A nanobody against a DUF7053 protein from Tulosesus angulatus

The target is a DUF7053 domain-containing protein from the fungus Tulosesus angulatus, and the sequence used here may cover just one domain of it. The site is a largely hydrophobic surface formed by the N-terminus and neighbouring loops, strands and helical turns. All structures and binding effects described here are computed, and none has been measured.

Target sequence: MAILTSSRNFTYESHIKAPVQEVIAFLQDAPSLASQSPVFISIHIHPDTSTTEPYWHVITERVPIVGSIETSTRIRVRFLPTAEGVSCTVRASLGVRMQTDYVVEEKSEGESLLKESTTMKASVFLINFTYPIMRDAHKTIIDSIAARAVQSGGLKL

The binder is a 123-residue nanobody (VHH), numbered sequentially along its chain and not by an antibody scheme.

Starting sequence: QVQLQESGGGLVQAGGSLRVSCAASGRITKNIILAWFRQAPGKEREFLAAMFWSGRTTYGDSVRGRFTISRDYAKNSVDLQLDGLRPEDTAVYYCAAVDLLSLYDDPDDLVYWGQGTQVTVSS

Computed backbone of the complex, before any changes:
């Protein structure tokens, strides 16, 4: 298995003009967080979620390699709340796996630092194609949160 | 159902070049990825390069820019040009065939390996 699997890591951070607890609450609302993705279509709670393995969701996303808006793929994501944010485990098609940790730190009153650390695993055949796409999508998610924070209503759920 | 035969290995001095070739036969479909790996003594097998049926290529991080994969469609073979060779490139070089559709499940289940060809780089 290891000889056919490769791993990549990235980190990203952004200043968010919102209080720490508001940012954390936003991240822990799976529909709110997932909808920041540029390819997001829909999210559903997995019906077999148990209290010991909570928070699995099925997310439908657009396939970026086809011009039809009806072409999509389904991924499974577990959103595990943490004291400082949320830990996301992703199981995507073609054997792509990701672990993303979001951590929020207070910078000053009303201003937060949102940090992401992501590890991606994929086949050696696909990693060079999939990694830049996923890295750029994750950057877009964080930039979208930052932009939303300064809009009317902000990050309030 | 895929048979792979490597050739072209040998002894070369550092800075030199070699071309290794992988002849493929049997049931070769458009879903088959042809790839090169290597294994140095005491190390795990390492991905070097792959060629999709479409002609698209991808390379492992350690060999990008020094090795070039190419395909002879008429011979149903895939070659790896090894340039700028260093002693640490000394290894057995393996050809592999992987069914692209197995990447949804467990890719190790559908890998066909060749016998390997030795490349030795002297200082």
């Amino acid at each position: 298995m290891a000889i056919l699997t490769s791993s990549r890591n990235f980190t990203y951070e952004s200043h968010i003009k919102a209080p720490v607890q508001e940012v954390i609450a936003f991240l822990q609302d799976a529909p709110s967080l997932a909808s920041q993705s540029p390819v997001f279509i829909s999210i559903h709670i997995h019906p077999d979620t148990s209290t010991t393995e909570p928070y699995w969701h099925v997310i439908t996303e657009r396939v970026p390699i086809v011009g039809s808006i009806e072409t999509s793929t389904r991924i499974r994501v577990r959103f595990l709340p943490t004291a400082e944010g949320v830990s996301c485990t992703v199981r995507a098609s073609l054997g792509v796996r990701m672990q993303t940790d979001y951590v929020v730190e207070e910078k000053s009153e009303g201003e937060s630092l949102l940090k992401e650390s992501t590890t991606m695993k994929a086949s050696v055949f696909l990693i060079n194609f999939t990694y830049p796409i996923m890295r750029d999508a994750h950057k877009t998610i964080i930039d979208s949160i930052a932009a939303r924070a300064v809009q009317s209503g902000g990050l309030k759920l | 159902q895929v048979q792979l035969q490597e050739s072209g290995g040998g002894l070369v001095q550092a800075g030199g070049s070699l071309r290794v070739s992988c002849a493929a036969s049997g049931r070769i479909t458009k879903n088959i990825i042809l790839a090169w790996f290597r294994q140095a003594p005491g190390k795990e097998r390492e991905f070097l390069a792959a060629m999709f049926w479409s002609g698209r290529t991808t390379y492992g991080d350690s060999v990008r820019g020094r090795f070039t994969i190419s395909r002879d469609y008429a011979k149903n073979s895939v070659d790896l040009q090894l340039d700028g060779l260093r002693p640490e490139d000394t290894a057995v070089y393996y050809c592999a065939a992987v069914d692209l559709l197995s990447l949804y499940d467990d890719p190790d289940d559908l890998v066909y390996w060749g016998q390997g060809t030795q490349v030795t780089v002297s200082s």

In the starting model, target F125 lies among binder I33, F37, F47, A50, F52, T58, V98 and L103. The binder's CDR2 also reaches target N128 and F129, while its CDR3 and framework cover the target's N-terminus. Each variant is made from the baseline, meaning the best design so far, and compared with it.

The first variant is I33F, in CDR1, and its predicted effect is negative. Binder I33 rests against target F125, whereas the variant yields no reliable model of the complex. A phenylalanine ring may be too bulky for a space shared with so many other side chains.

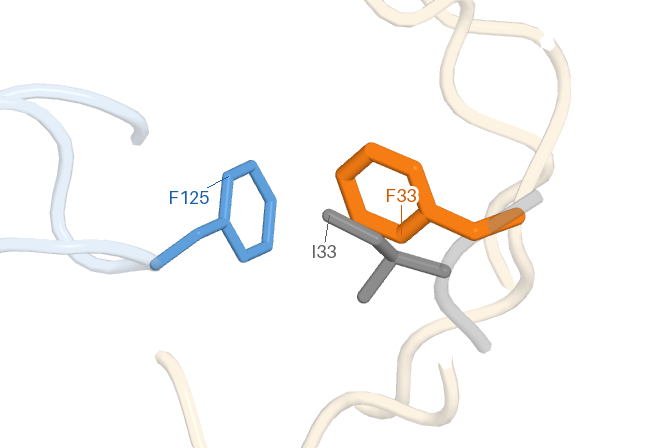
Binder mutation I33F beside target F125, with the old side chain in gray, the new one in orange and the target in blue. Throughout, dashed lines are the polar contacts of just the one model drawn; some don't hold up in repeat predictions, and the text doesn't count them.

L103W, in CDR3, is expected to reduce affinity. The leucine fits against target S123, F125 and L126. With tryptophan the binder cannot be placed with confidence, so there are no new contacts to inspect, but the large, rigid indole plausibly does not fit where the leucine does.

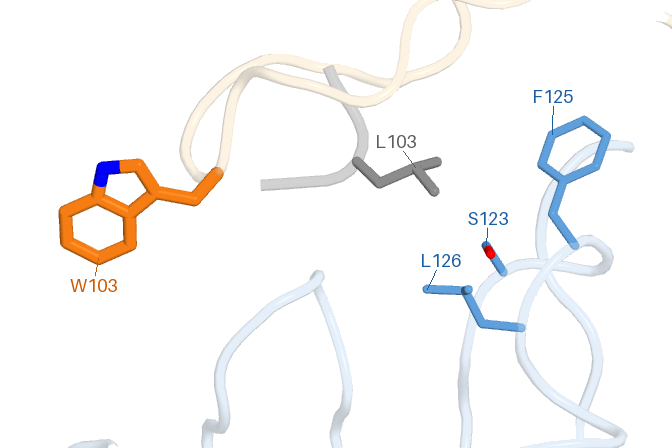
L103W laid onto the baseline pose, with target S123, F125 and L126.

Combining F52Y in CDR2 with V98L in CDR3 has a strongly negative predicted effect. Both original residues touch target F125, and F52 also meets F129. The variant has no dependable pose. Each mutation adds bulk near the same target ring, which suggests crowding, though this pair cannot show which is responsible.

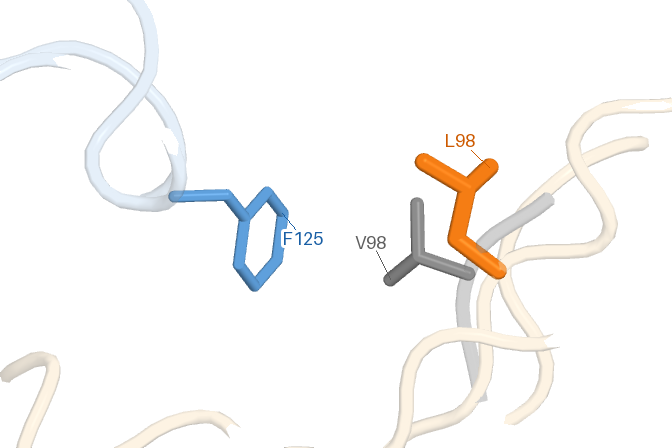
V98L laid onto the baseline pose, with target F125.

For R56L, in CDR2, the predicted effect is positive. Arginine and leucine both lie against target F129, so the partner stays the same while the chemistry changes. Leucine probably offers the ring a greasy surface without bringing a flexible, charged group up to a nonpolar patch. R56L joins the baseline.

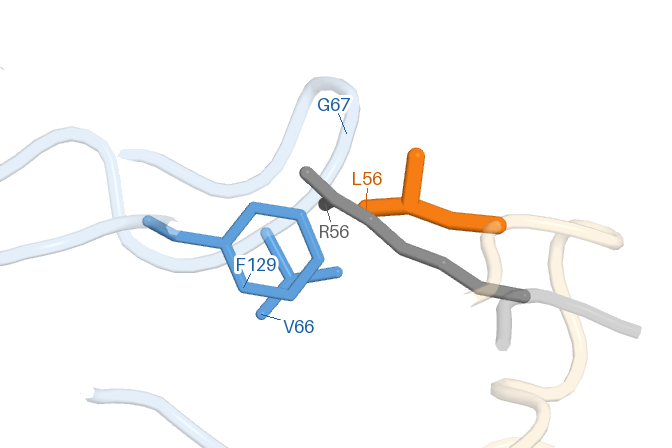
R56L with target V66, G67 and F129.

The CDR3 mutation L100Q is expected to reduce affinity. Neither leucine nor glutamine keeps a consistent contact with the target, so the contacts do not explain the loss.

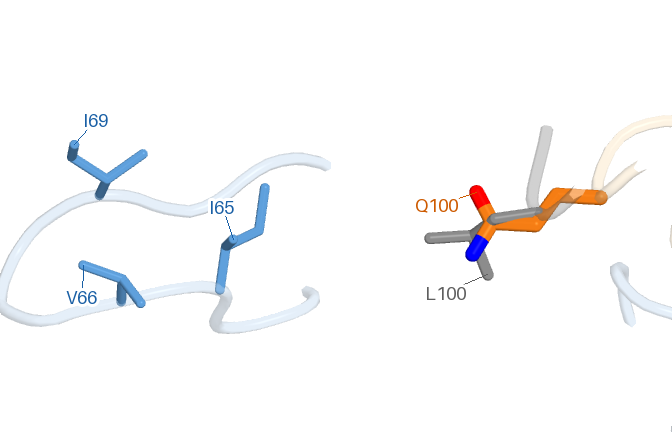
L100Q with target I65, V66 and I69.

V98G and Y104D together, both in CDR3, are expected to reduce affinity sharply. In the baseline, V98 touches target F125 and Y104 touches target L94. The variant's binding position is unresolved. Glycine removes a side chain from beside F125 and loosens the backbone, while aspartate would put a charge next to a leucine. Either or both could be the cause.

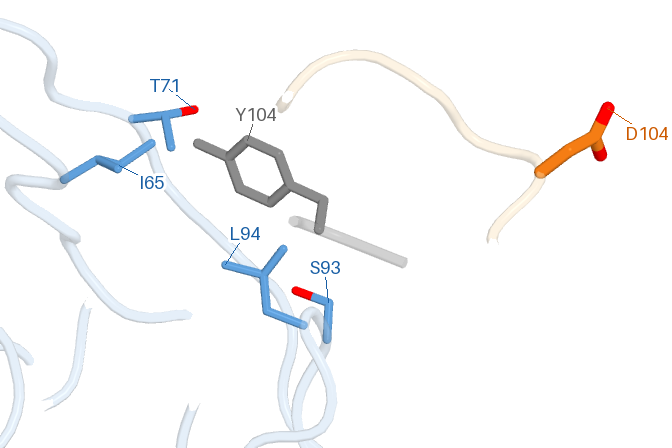
Y104D laid onto the baseline pose, with target I65, T71, S93 and L94.

With L100V, the predicted effect is negative. The leucine has no lasting target contact, and the shorter valine only grazes target L94. That marginal contact does not account for the result, although it appears that being hydrophobic is not sufficient at this position.

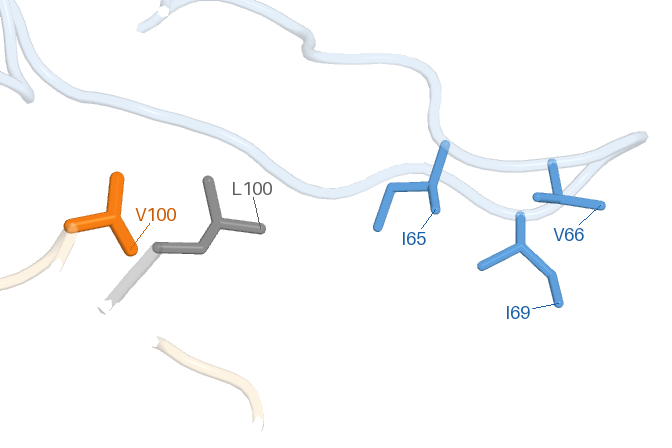
L100V with target I65, V66 and I69.

L100I paired with D109P, both in CDR3, is expected to enhance affinity. Neither original residue holds a steady contact. Now I100 brushes target L126 and P109 settles against target L4, while binder D108 loses its contact with target M1. Proline replaces a charge with a nonpolar ring and may also stiffen the loop, and isoleucine keeps the volume of leucine in a different shape. Neither mutation is tested alone, so the gain belongs to the pair, and both are carried forward.

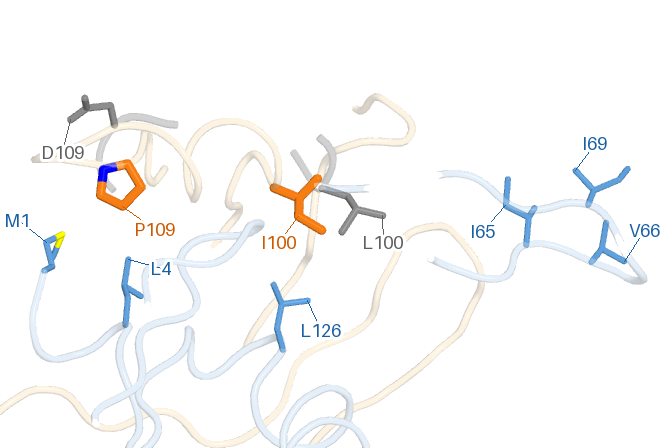
L100I and D109P with target M1, L4, I65, V66, I69 and L126.

V111L, near the end of CDR3, leaves predicted affinity about the same. The longer leucine turns a faint contact with target L4 into a fuller one, and binder E44 picks up target I3. However, binder R45 and W113 lose I3, and binder L103 loses target S123. The gains and losses seem to cancel, and the baseline keeps V111.

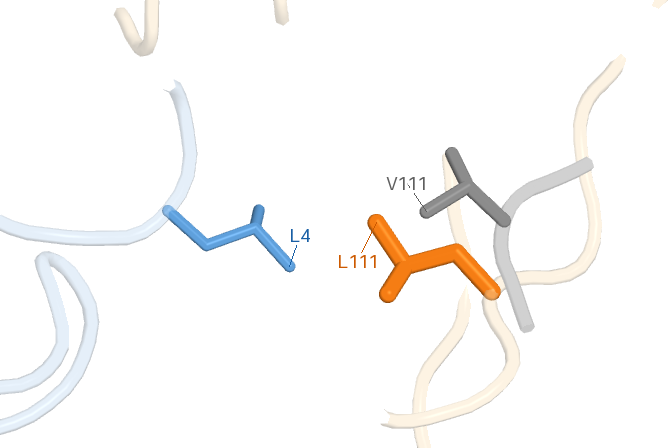
V111L with target L4.

F52Y on its own has a large negative predicted effect. The phenylalanine nestles against target F125, L126 and F129. Tyrosine keeps F129 and forms a hydrogen bond to the backbone of F125, but it gives up the packing against F125 and L126, and binder T58 also loses F125. The new bond apparently does not repay the disturbance of a close hydrophobic fit. This mutation could also be enough to explain the earlier result with V98L, whose own effect remains unknown.

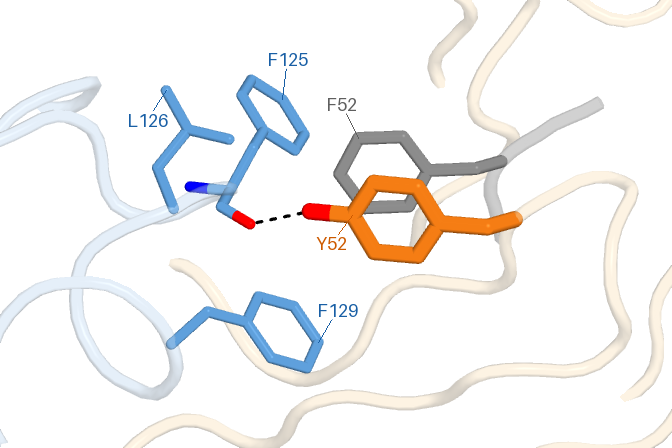
F52Y with target F125, L126 and F129.

The CDR2 mutation T58V is expected to reduce affinity greatly. Threonine touches target F125 and F129 and makes a hydrogen bond to target N128. Valine has nearly the same shape but no hydroxyl, and it retains only F125. Binder F37 loses F125 as well, and binder F52 loses F125 and L126, while binder V111 gains target L4. The spread of these changes suggests that the bond to N128 helps seat the surrounding hydrophobic residues.

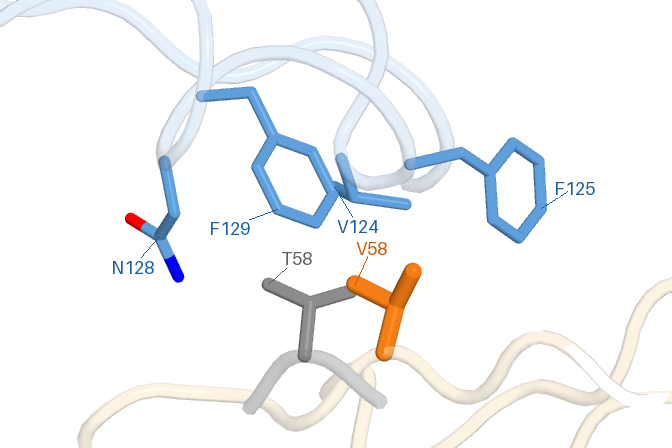
T58V with target V124, F125, N128 and F129.

For Y104F, the predicted effect is neutral. Tyrosine lies against target S93 and L94, and phenylalanine keeps only L94. The hydroxyl and the S93 contact therefore seem to contribute little. The baseline is unchanged.

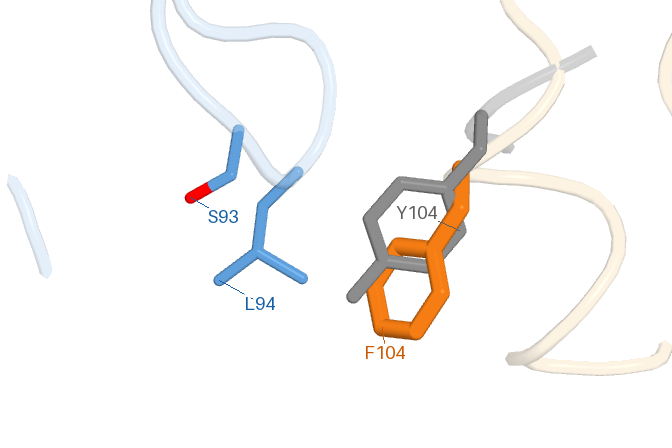
Y104F with target S93 and L94.

The predicted effect of F52W with L56V, both in CDR2, is strongly negative. Baseline F52 meets target F125, L126 and F129, and L56 also covers F129. No trustworthy pose emerges for the variant. Tryptophan may overfill a position that already responds badly to tyrosine, and valine may be too short to cover F129, but the two effects cannot be separated.

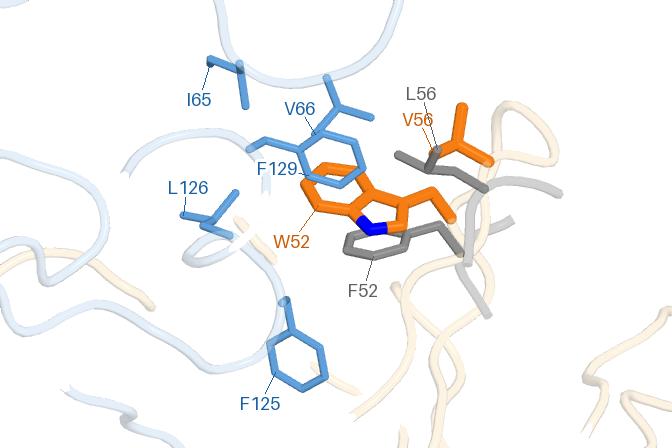
F52W and L56V with target I65, V66, F125, L126 and F129.

Y59D, in CDR2, is expected to make little difference to affinity. Position 59 bonds to target N128 through its backbone, and that hydrogen bond persists with aspartate, which probably explains why such a different side chain is tolerated. Elsewhere, binder L103 loses target S123 at no evident cost. Y59 stays in the baseline.

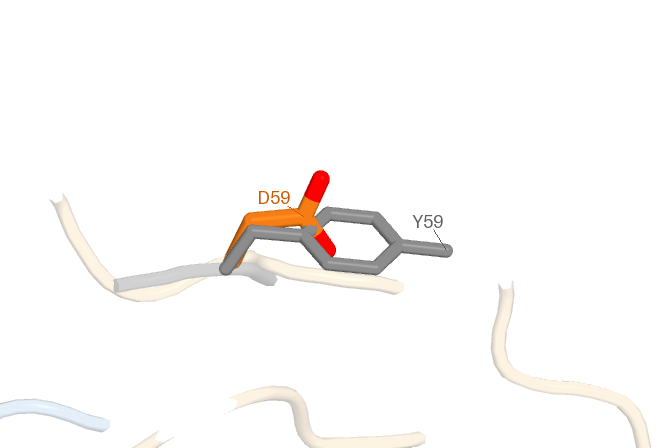
Y59D, with no target residue close enough to be drawn.

Y104N is expected to enhance affinity. Asparagine gives up the tyrosine's contact with target S93, but it stays against target L94 and adds a hydrogen bond to that residue's backbone. Together with the neutral result for phenylalanine, this suggests that an aromatic ring is dispensable here and that a short, uncharged amide suits the exposed backbone better. Y104N enters the baseline.

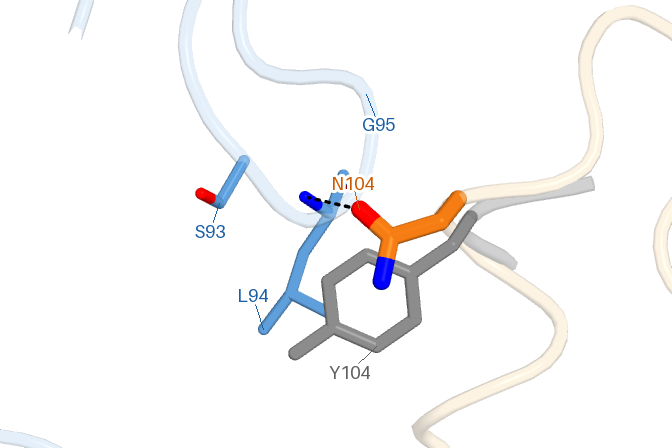
Y104N with target S93, L94 and G95.

The best design overall carries R56L, L100I, Y104N and D109P. Its predicted binding is far better than that of the starting nanobody, and its interface is modelled with moderate confidence. In this model, binder I100 rests on target L94, and binder P107 forms a backbone-to-backbone hydrogen bond with target M1.

Final sequence: QVQLQESGGGLVQAGGSLRVSCAASGRITKNIILAWFRQAPGKEREFLAAMFWSGLTTYGDSVRGRFTISRDYAKNSVDLQLDGLRPEDTAVYYCAAVDILSLNDDPDPLVYWGQGTQVTVSS

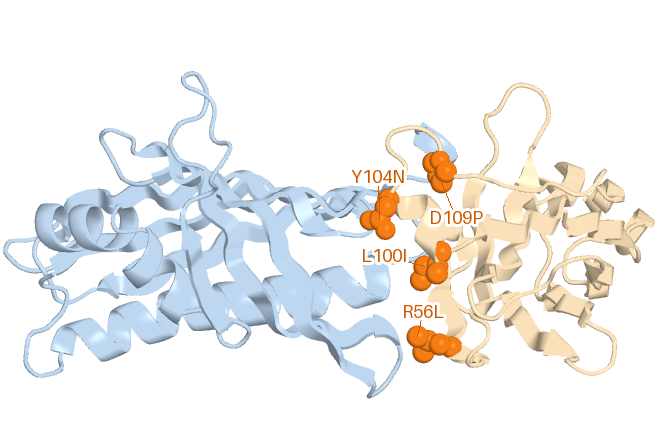
The final complex, with the target in pale blue, the binder in pale orange and the side chains that differ from the start as orange spheres.

For this target, the predictions favor a snug, mostly nonpolar pocket around target F125, lined by binder I33, A35, F37, F47, A50, F52, T58 and V98, with L103 alongside on target L126. They favor phenylalanine at binder position 52 and leucine at 56 to cover target F129. Toward the target's N-terminus, binder F37 and P109 meet L4, while binder R45 and W113 meet I3. Proline at 109 is supported only in combination with isoleucine at 100.

The favored polar groups are small and have a specific partner: binder T58 for target N128, and binder N104 for the backbone of target L94. Binder position 59 contributes through its backbone and seems to depend little on its side chain. The salt bridge from binder D61 to target R8 appears in both the starting and final models, but its value is untested. The predictions argue against larger rings at binder positions 33, 52 and 103, against removing the hydroxyl at 58, and against glutamine or valine at 100. They also give no reason to pursue a new contact or hydrogen bond that costs the existing packing around target F125.